Target, the Veg protein of Bacillota (possibly a single domain of it): MGEREELIRIRSALEKSVGQKVRLTAKKGRKKAVVRHGVIEETFPSIFTVKLDNTIEQLPSSSRRVSYSYTDILTKVIEIAKC

Starting binder, a nanobody (VHH): QVKLEESGGGLVQAGGSLRLSCAASGRTFSIYNMGWFRQTPGKERELVAAIIASDGATHYADSVKGRFTISRDNAKSTVYLQMNSLKPEDTAVYYCAAMPLGGADFYWGPGTQVTVSS

A model of the two together, with the target as the first chain:
């Protein structure tokens, strides 16, 4: 009940945020966090994609992409903040 | 590591059909979400279709819904894209991708050209 409702809220928030610049924080142990920046590219029923802000244009890839599930946000595998 | 290789591209008339295949080797194929992307010169790759490993759910770009079908065969470590009712706008290089969750980079095949003539 509560987890399903929260996943619906997370998905809805991400859907409204397509095109938004975001900071992604993944914790590696207690002392380290991996911080990335990117733009929310597309949302789907169970996953969303982020186009990462790479400093140097990459070839032929043009840009890196990663994906997360909405569960990854719920369980705090990744934290997302607008920036 | 996973290595991907696409096949099945080619020249086809508008209204026709093609089936793309993507063979995977290396790590267990069944754990990866899989997708097809496409790219035209001067544009970024765009997602065309994805299939989710955990439940088999499929996702499509609006531009291909109802015309394209993604599927996977875990026994053959292969993902497919059935492309029907092809339009000249579908002309692109099509890339297979393995899409790990959790922020890992995607794995890409080298791509296969699809050209739709009017």
């Amino acid at each position: 009940m509560g987890e399903r409702e929260e996943l619906i809220r997370i998905r809805s928030a991400l859907e409204k945020s397509v095109g938004q610049k975001v900071r992604l924080t993944a914790k590696k142990g207690r002392k380290k966090a991996v911080v990335r920046h990117g733009v929310i590219e597309e949302t789907f029923p169970s996953i969303f994609t982020v186009k990462l802000d790479n400093t140097i244009e990459q070839l032929p890839s043009s840009s890196r992409r990663v994906s997360y599930s909405y569960t990854d946000i719920l369980t705090k595998v990744i934290e997302i903040a607008k920036c | 590591q996973v290595k991907l290789e696409e096949s099945g591209g080619g020249l086809v008339q508008a209204g026709g059909s093609l089936r793309l295949s993507c063979a995977a080797s290396g790590r267990t194929f069944s754990i990866y979400n899989m997708g097809w992307f496409r790219q035209t010169p001067g544009k970024e790759r765009e997602l065309v279709a994805a299939i989710i490993a955990s439940d088999g759910a499929t996702h499509y770009a609006d531009s291909v819904k109802g015309r394209f079908t993604i599927s996977r065969d875990n026994a053959k470590s292969t993902v497919y894209l059935q492309m029907n009712s092809l339009k000249p706008e579908d002309t692109a290089v099509y890339y297979c991708a393995a899409m790990p969750l959790g922020g890992a980079d995607f794995y890409w095949g080298p791509g296969t050209q699809v050209t739709v003539s009017s």

The site centers on a target strand running from R65 to S69. The binder's CDR3 lies along it, hydrogen-bonding to target S67 and reaching target R36 and R64. CDR2 and framework L47 cover a neighboring hydrophobic patch, target F44, P45 and I47, while framework E44 forms a salt bridge with target K51.

All structures and binding outcomes here come from computation, not experiment. Residues are numbered sequentially along each chain, with no antibody scheme. Each variant is compared with the parent, the best design up to that point.

## Variant 1: L101W and A104G

In CDR3, L101 packs against target S67 and Y68, and A104 grazes target R65 and V66. When L101W and A104G are introduced, the predicted complex is much weaker.

The variant has no reliable pose. Tryptophan may be too bulky beside the strand, or glycine may loosen the loop.

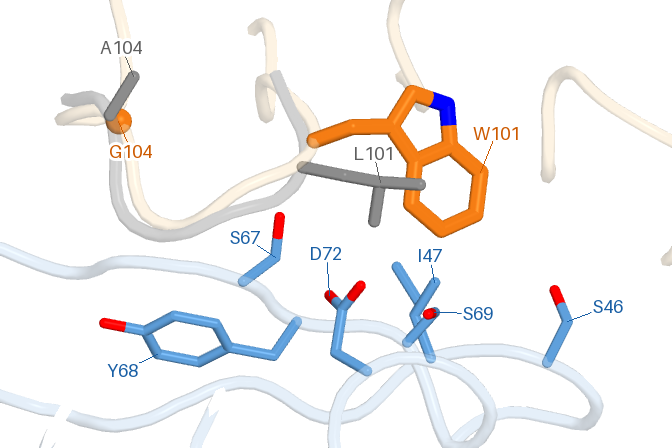
L101W and A104G near target S67 and Y68, with old side chains in gray, new ones in orange and target residues in blue. Only one of the repeated predictions is pictured each time, with dashes for its possible hydrogen bonds; the text follows the consensus of the predictions, so the two can differ.

## Variant 2: P100Y and G102L

CDR3 residues P100 and G102 both hydrogen-bond to target S67 through their backbones. Were the binder to take on P100Y and G102L, the expected result would be a large loss of binding.

No trustworthy complex emerges. Losing proline's rigidity or adding a long side chain at 102 could each disturb the backbone's fit against the strand.

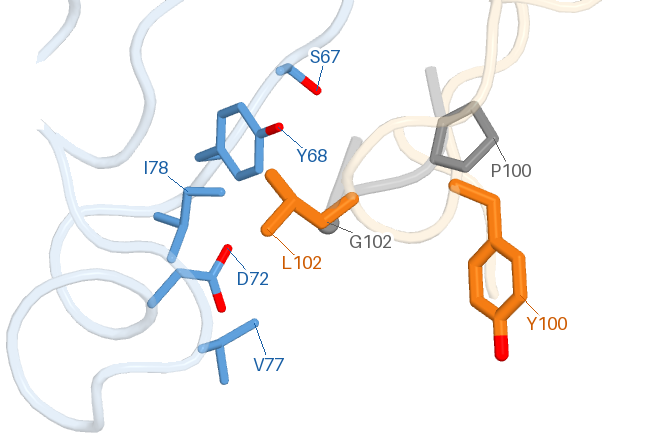
P100Y and G102L, laid onto the parent's pose, near target S67 and Y68.

## Variant 3: G102A and D105E

G102 pairs with the backbone of target S67, and D105, further along CDR3, forms a salt bridge with target R64. With G102A and D105E, the modelled complex seems more tightly bound.

Both interactions survive, and E105 adds packing against target L52. Framework R45 and W108 now pack on target S63, with W108 also hydrogen-bonding to its backbone. Alanine may steady the loop, while the longer glutamate may keep the charge pair and cover more surface. Their shares cannot be separated, and both swaps enter the parent.

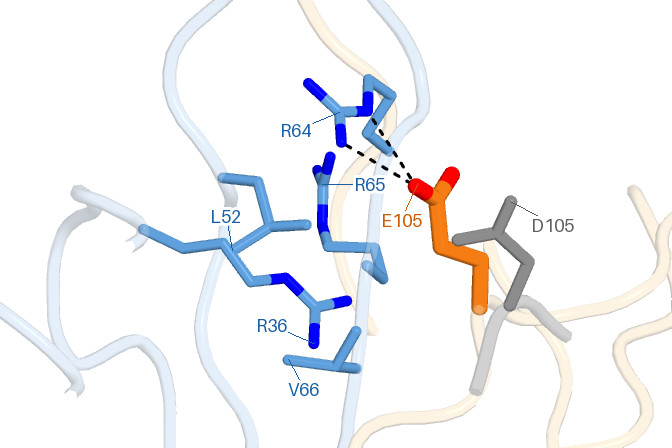
D105E beside target L52, R64 and V66.

## Variant 4: P100L and G103V

P100 hydrogen-bonds to target S67, and the backbone of G103 now bonds to both target R36 and S67. As a result of P100L and G103V, much of the predicted affinity is lost.

The binder's placement becomes uncertain. Leucine gives up proline's constraint, and valine branches close to a backbone that carries hydrogen bonds, so either could distort the loop.

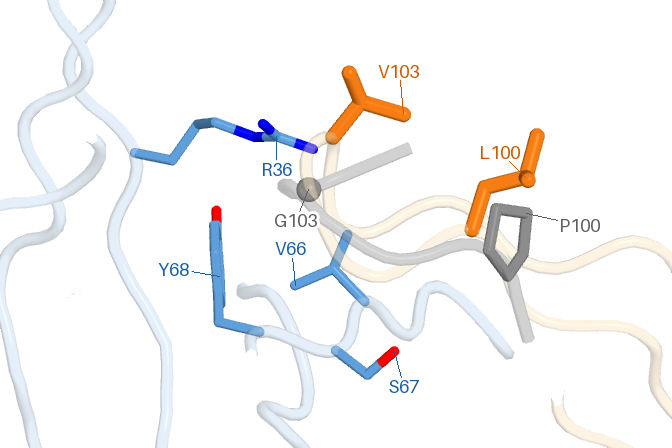
P100L and G103V, laid onto the parent's pose, near target R36 and S67.

## Variant 5: I52H and L101H

The binder's I52, in CDR2, packs on target I47, while L101 touches target I47, S67 and Y68. The I52H and L101H variant is predicted to bind far worse.

H52 hydrogen-bonds to target S46, H101 only brushes S67, and F106 picks up target T49. Neither histidine packs on target I47, which suggests that the new contacts do not repay the lost hydrophobic cover.

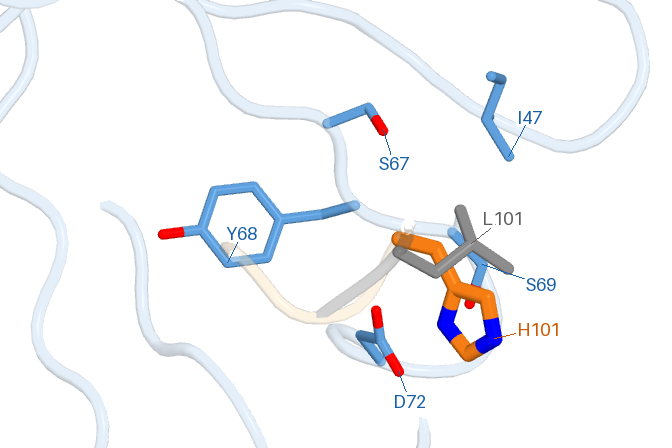
L101H near target I47, S67 and Y68.

## Variant 6: I52N and F106T

I52 rests on target I47. F106, in CDR3, lies across target R65, V66 and S67 and pairs with the R65 backbone. When I52N and F106T are introduced, the computed complex is far weaker.

No convincing pose is found. Both swaps put a small polar group in place of a hydrophobic one, probably stripping packing from two parts of the site.

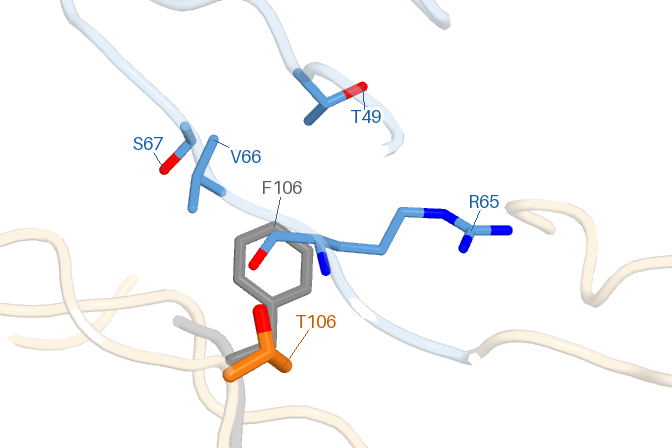
F106T, laid onto the parent's pose, near target R65, V66 and S67.

## Variant 7: N33D

N33, in CDR1, makes only glancing contact with target I47. Were the binder to take on N33D, the predicted result would be a severe loss of binding.

D33 touches I47 just as lightly, but the backbone hydrogen bond between A102 and target S67 disappears. A negative charge beside a hydrophobic patch may be costly and may displace CDR3, so even a residue with little contact can matter.

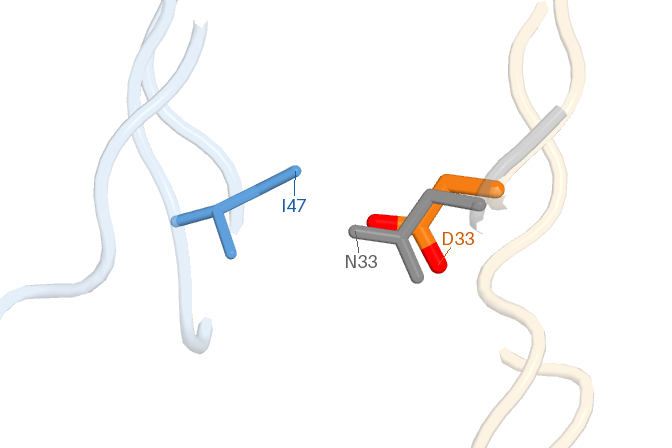
N33D beside target I47.

## Variant 8: G103V and F106L

G103 hydrogen-bonds to target R36 and S67, and F106 covers target R65 through S67. With G103V and F106L, the modelled complex seems much more loosely bound.

There is no dependable pose. Leucine is hydrophobic but lacks the flat ring that lies on the strand. Valine at 103 may also contribute, though it is never tested alone.

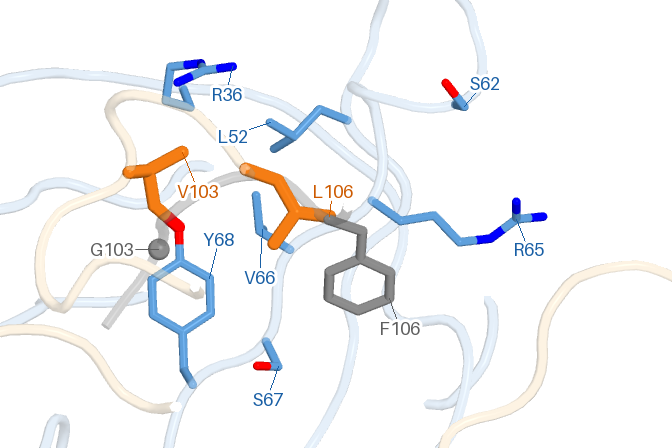
G103V and F106L near target R36, R65, V66 and S67.

## Variant 9: A104F and F106N

A104 sits at the fringe of target R65 and V66, while F106 packs on both and on S67. As a result of A104F and F106N, predicted affinity drops sharply.

The binder finds no settled position. A ring at 104 apparently cannot stand in for the one removed at 106, and it may cause crowding of its own.

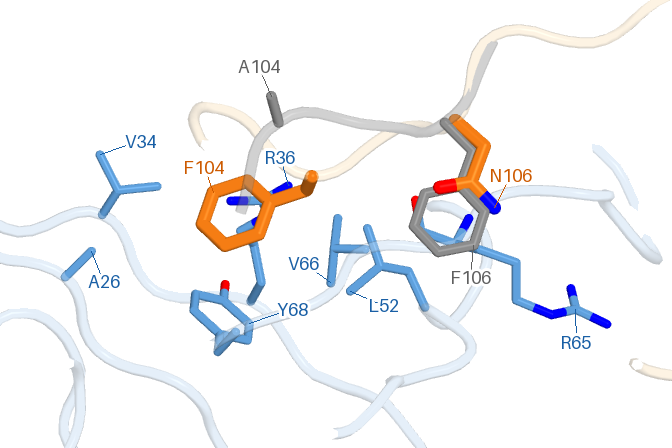
A104F and F106N, laid onto the parent's pose, near target R65 and V66.

## Variant 10: N33L and L101W

N33 skims target I47, and L101 packs against target I47, S67 and Y68. The variant carrying N33L and L101W is expected to bind much worse.

Its pose is unreliable. Both variants containing W101 fare badly, which hints at limited room there, but each has a second swap that could be responsible.

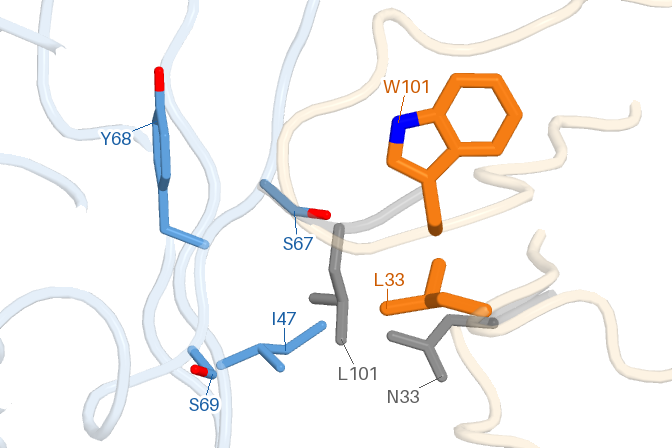
N33L and L101W, laid onto the parent's pose, near target I47, S67 and Y68.

## Variant 11: A102V and F106I

A102 pairs with the backbone of target S67, and F106 with that of target R65 while packing along the strand. When A102V and F106I are introduced, the predicted complex is considerably weaker.

No firm pose results. Both new side chains branch right next to the backbone and may crowd these pairings.

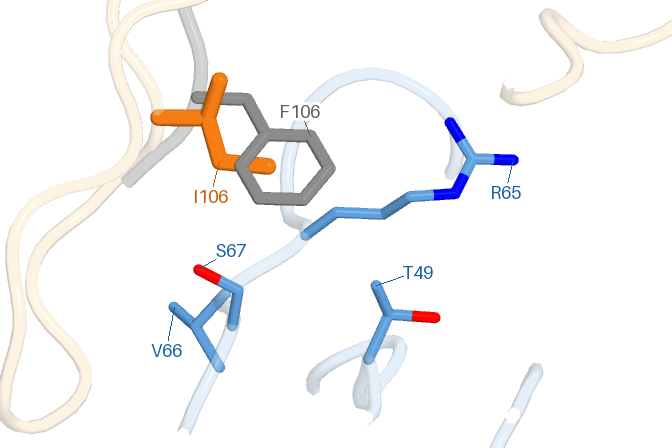
F106I near target R65, V66 and S67, in the variant that also carries A102V.

## Variant 12: F106I

Here only F106 changes, with its ring over target R65, V66 and S67. Were the binder to take on F106I alone, the computed result would be a large loss of binding.

Again the complex cannot be placed with confidence. This swap is enough to account for the previous outcome, so A102V remains unjudged. Together with the threonine, leucine and asparagine variants, it suggests that 106 needs the broad aromatic face as well as hydrophobicity.

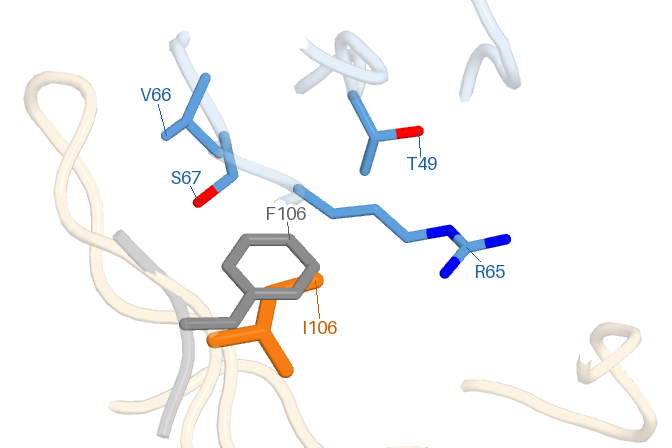
F106I alone, near target T49, R65, V66 and S67.

## Variant 13: I31T and G103F

I31, in CDR1, has no lasting contact with the target, and G103 hydrogen-bonds to target R36 and S67. With I31T and G103F, the modelled complex seems more tightly bound.

F103 keeps the R36 bond, loses the one to S67, and packs on target A26, K27, K28 and V77. A102 also gains packing on target Y68, while T31 stays off the interface. The ring probably helps by covering alanine, valine and the nonpolar stems of the lysines, a surface that valine at 103 would likely be too short to reach. G103F is not tested alone, however, and both swaps enter the parent.

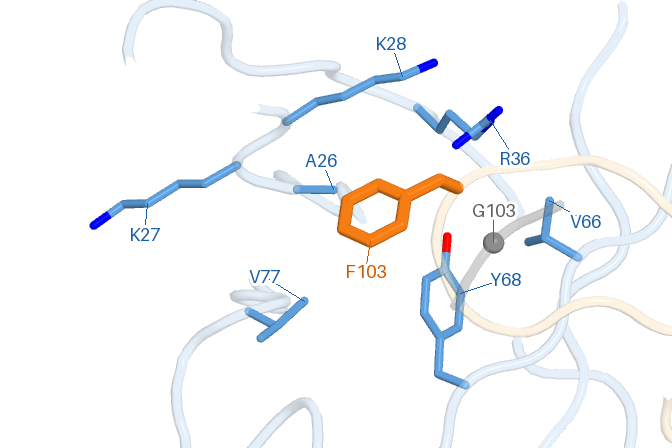
G103F beside target A26, K27, K28, R36 and V77.

## Variant 14: T58A

T58, in CDR2, makes no steady contact with the target. As a result of T58A, predicted affinity is neither gained nor lost to any clear degree.

A58 makes no contact either, which likely explains the indifference. The parent keeps threonine.

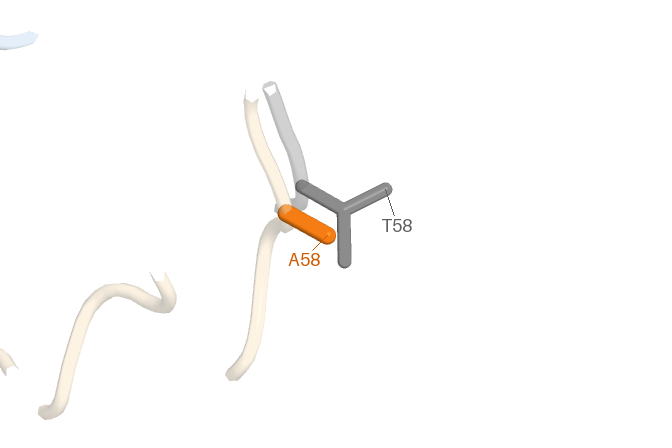
T58A, with no target residue close enough to draw.

## Variant 15: A50I

A50, also in CDR2, has no consistent contact with the target. The A50I variant is predicted to bind better.

I50 packs on target F44 and I47, the patch already bordered by the binder's L47, I52 and H59. The larger hydrophobic side chain seems to fill a gap that alanine leaves open. As the only change, it earns the credit and enters the parent.

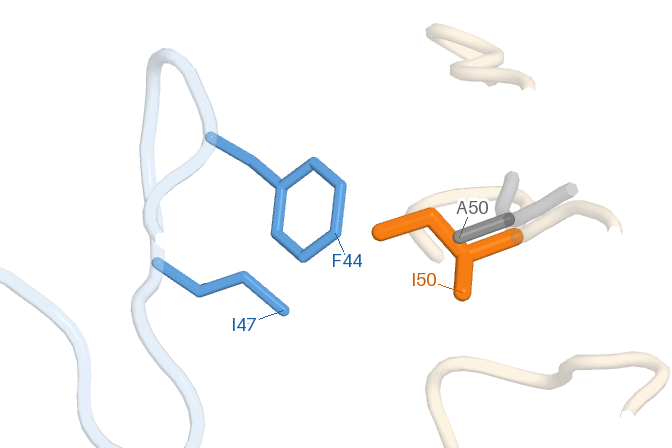
A50I beside target F44 and I47.

## Variant 16: T58A

T58 still has no steady target contact in the parent that now carries I50. When T58A is introduced here, the predicted complex is essentially no different.

Alanine again stays clear of the target, so the added packing at 50 does not appear to give 58 a role. Threonine stays.

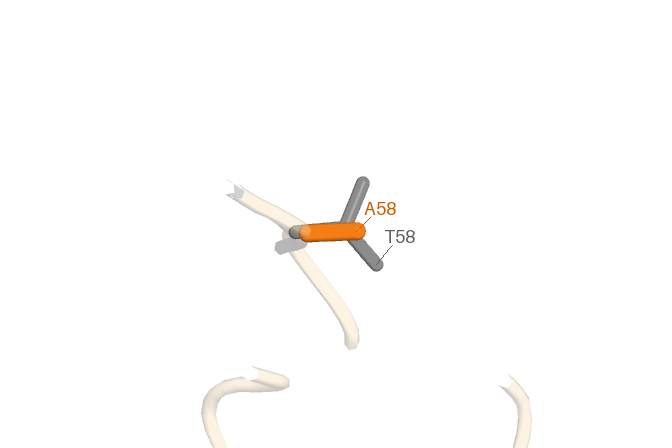
T58A in the I50 background, with no target residue near enough to draw.

## Variant 17: L101S and A104G

L101 packs on target S67 and Y68, and A104 lightly touches target R36 and V66. Were the binder to take on L101S and A104G, the expected result would be a loss of binding.

S101 only grazes S67, while G104 keeps the same faint contacts. W108 gains packing on target R65, but P100 and A102 both lose their hydrogen bonds to S67. Leucine may brace this stretch against the strand, although added flexibility from glycine could also play a part.

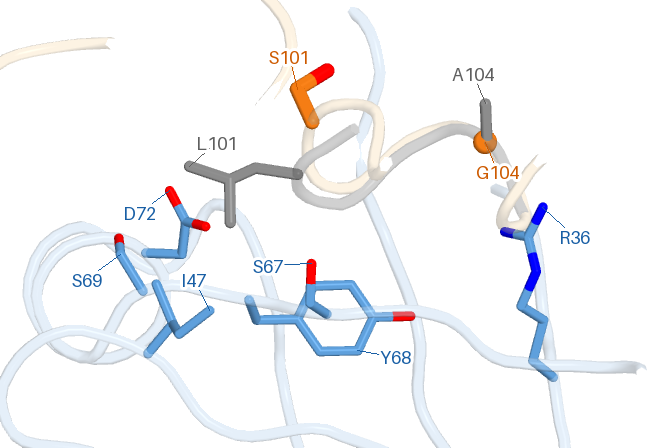
L101S and A104G near target R36, S67 and Y68.

## Variant 18: L101P

L101, packed on target S67 and Y68, is now swapped by itself. With L101P, the modelled complex seems more loosely bound.

P101 has no stable target contact. E105 gains a salt bridge to target R36, but the P100 and A102 bonds to S67 vanish again. Proline removes leucine's packing and restricts the backbone, and either effect could pull the loop off the strand.

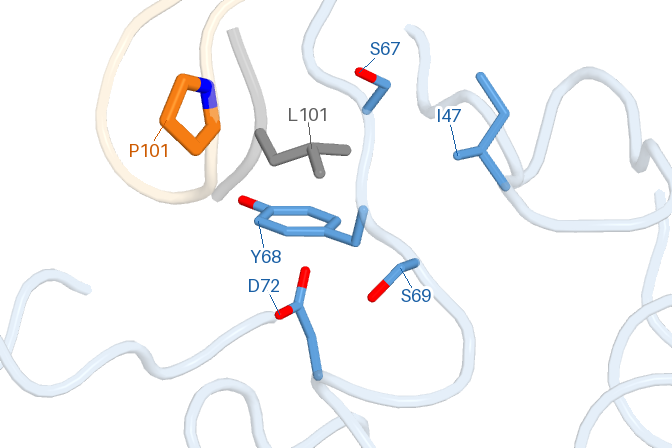
L101P near target S67 and Y68.

## The best design and what the target favors

The best design is variant 15, which carries I31T, A50I, G102A, G103F and D105E. Its modelled interface is confident, and it is predicted to bind far better than the starting nanobody.

Final sequence: QVKLEESGGGLVQAGGSLRLSCAASGRTFSTYNMGWFRQTPGKERELVAIIIASDGATHYADSVKGRFTISRDNAKSTVYLQMNSLKPEDTAVYYCAAMPLAFAEFYWGPGTQVTVSS

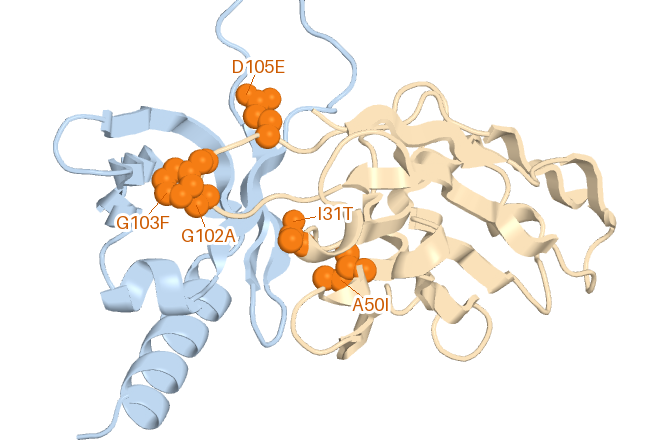
The whole final complex, with the target in pale blue, the binder in pale orange and the side chains that differ from the start as orange spheres.

The predictions favor a CDR3 whose backbone stays hydrogen-bonded to the target strand, through P100 and A102 at S67 and through F106 at R65. Phenylalanine at 106 and leucine at 101 pack on that strand, and every variant replacing either is predicted to bind worse. From swaps made in pairs, the predictions also favor alanine at 102, an aromatic ring at 103 reaching target A26 to K28 and V77, and glutamate at 105 opposite target R64.

At target F44 and I47, they favor aliphatic side chains, with isoleucine at binder positions 50 and 52. Framework E44, R45, L47 and W108 complete the interface, though none is varied.

The changes to avoid are aspartate at 33, proline at 101 and a nonaromatic residue at 106. Replacing P100, making 52 polar, or putting tryptophan at 101 or valine at 103 also looks unfavorable, but only in combination with other swaps.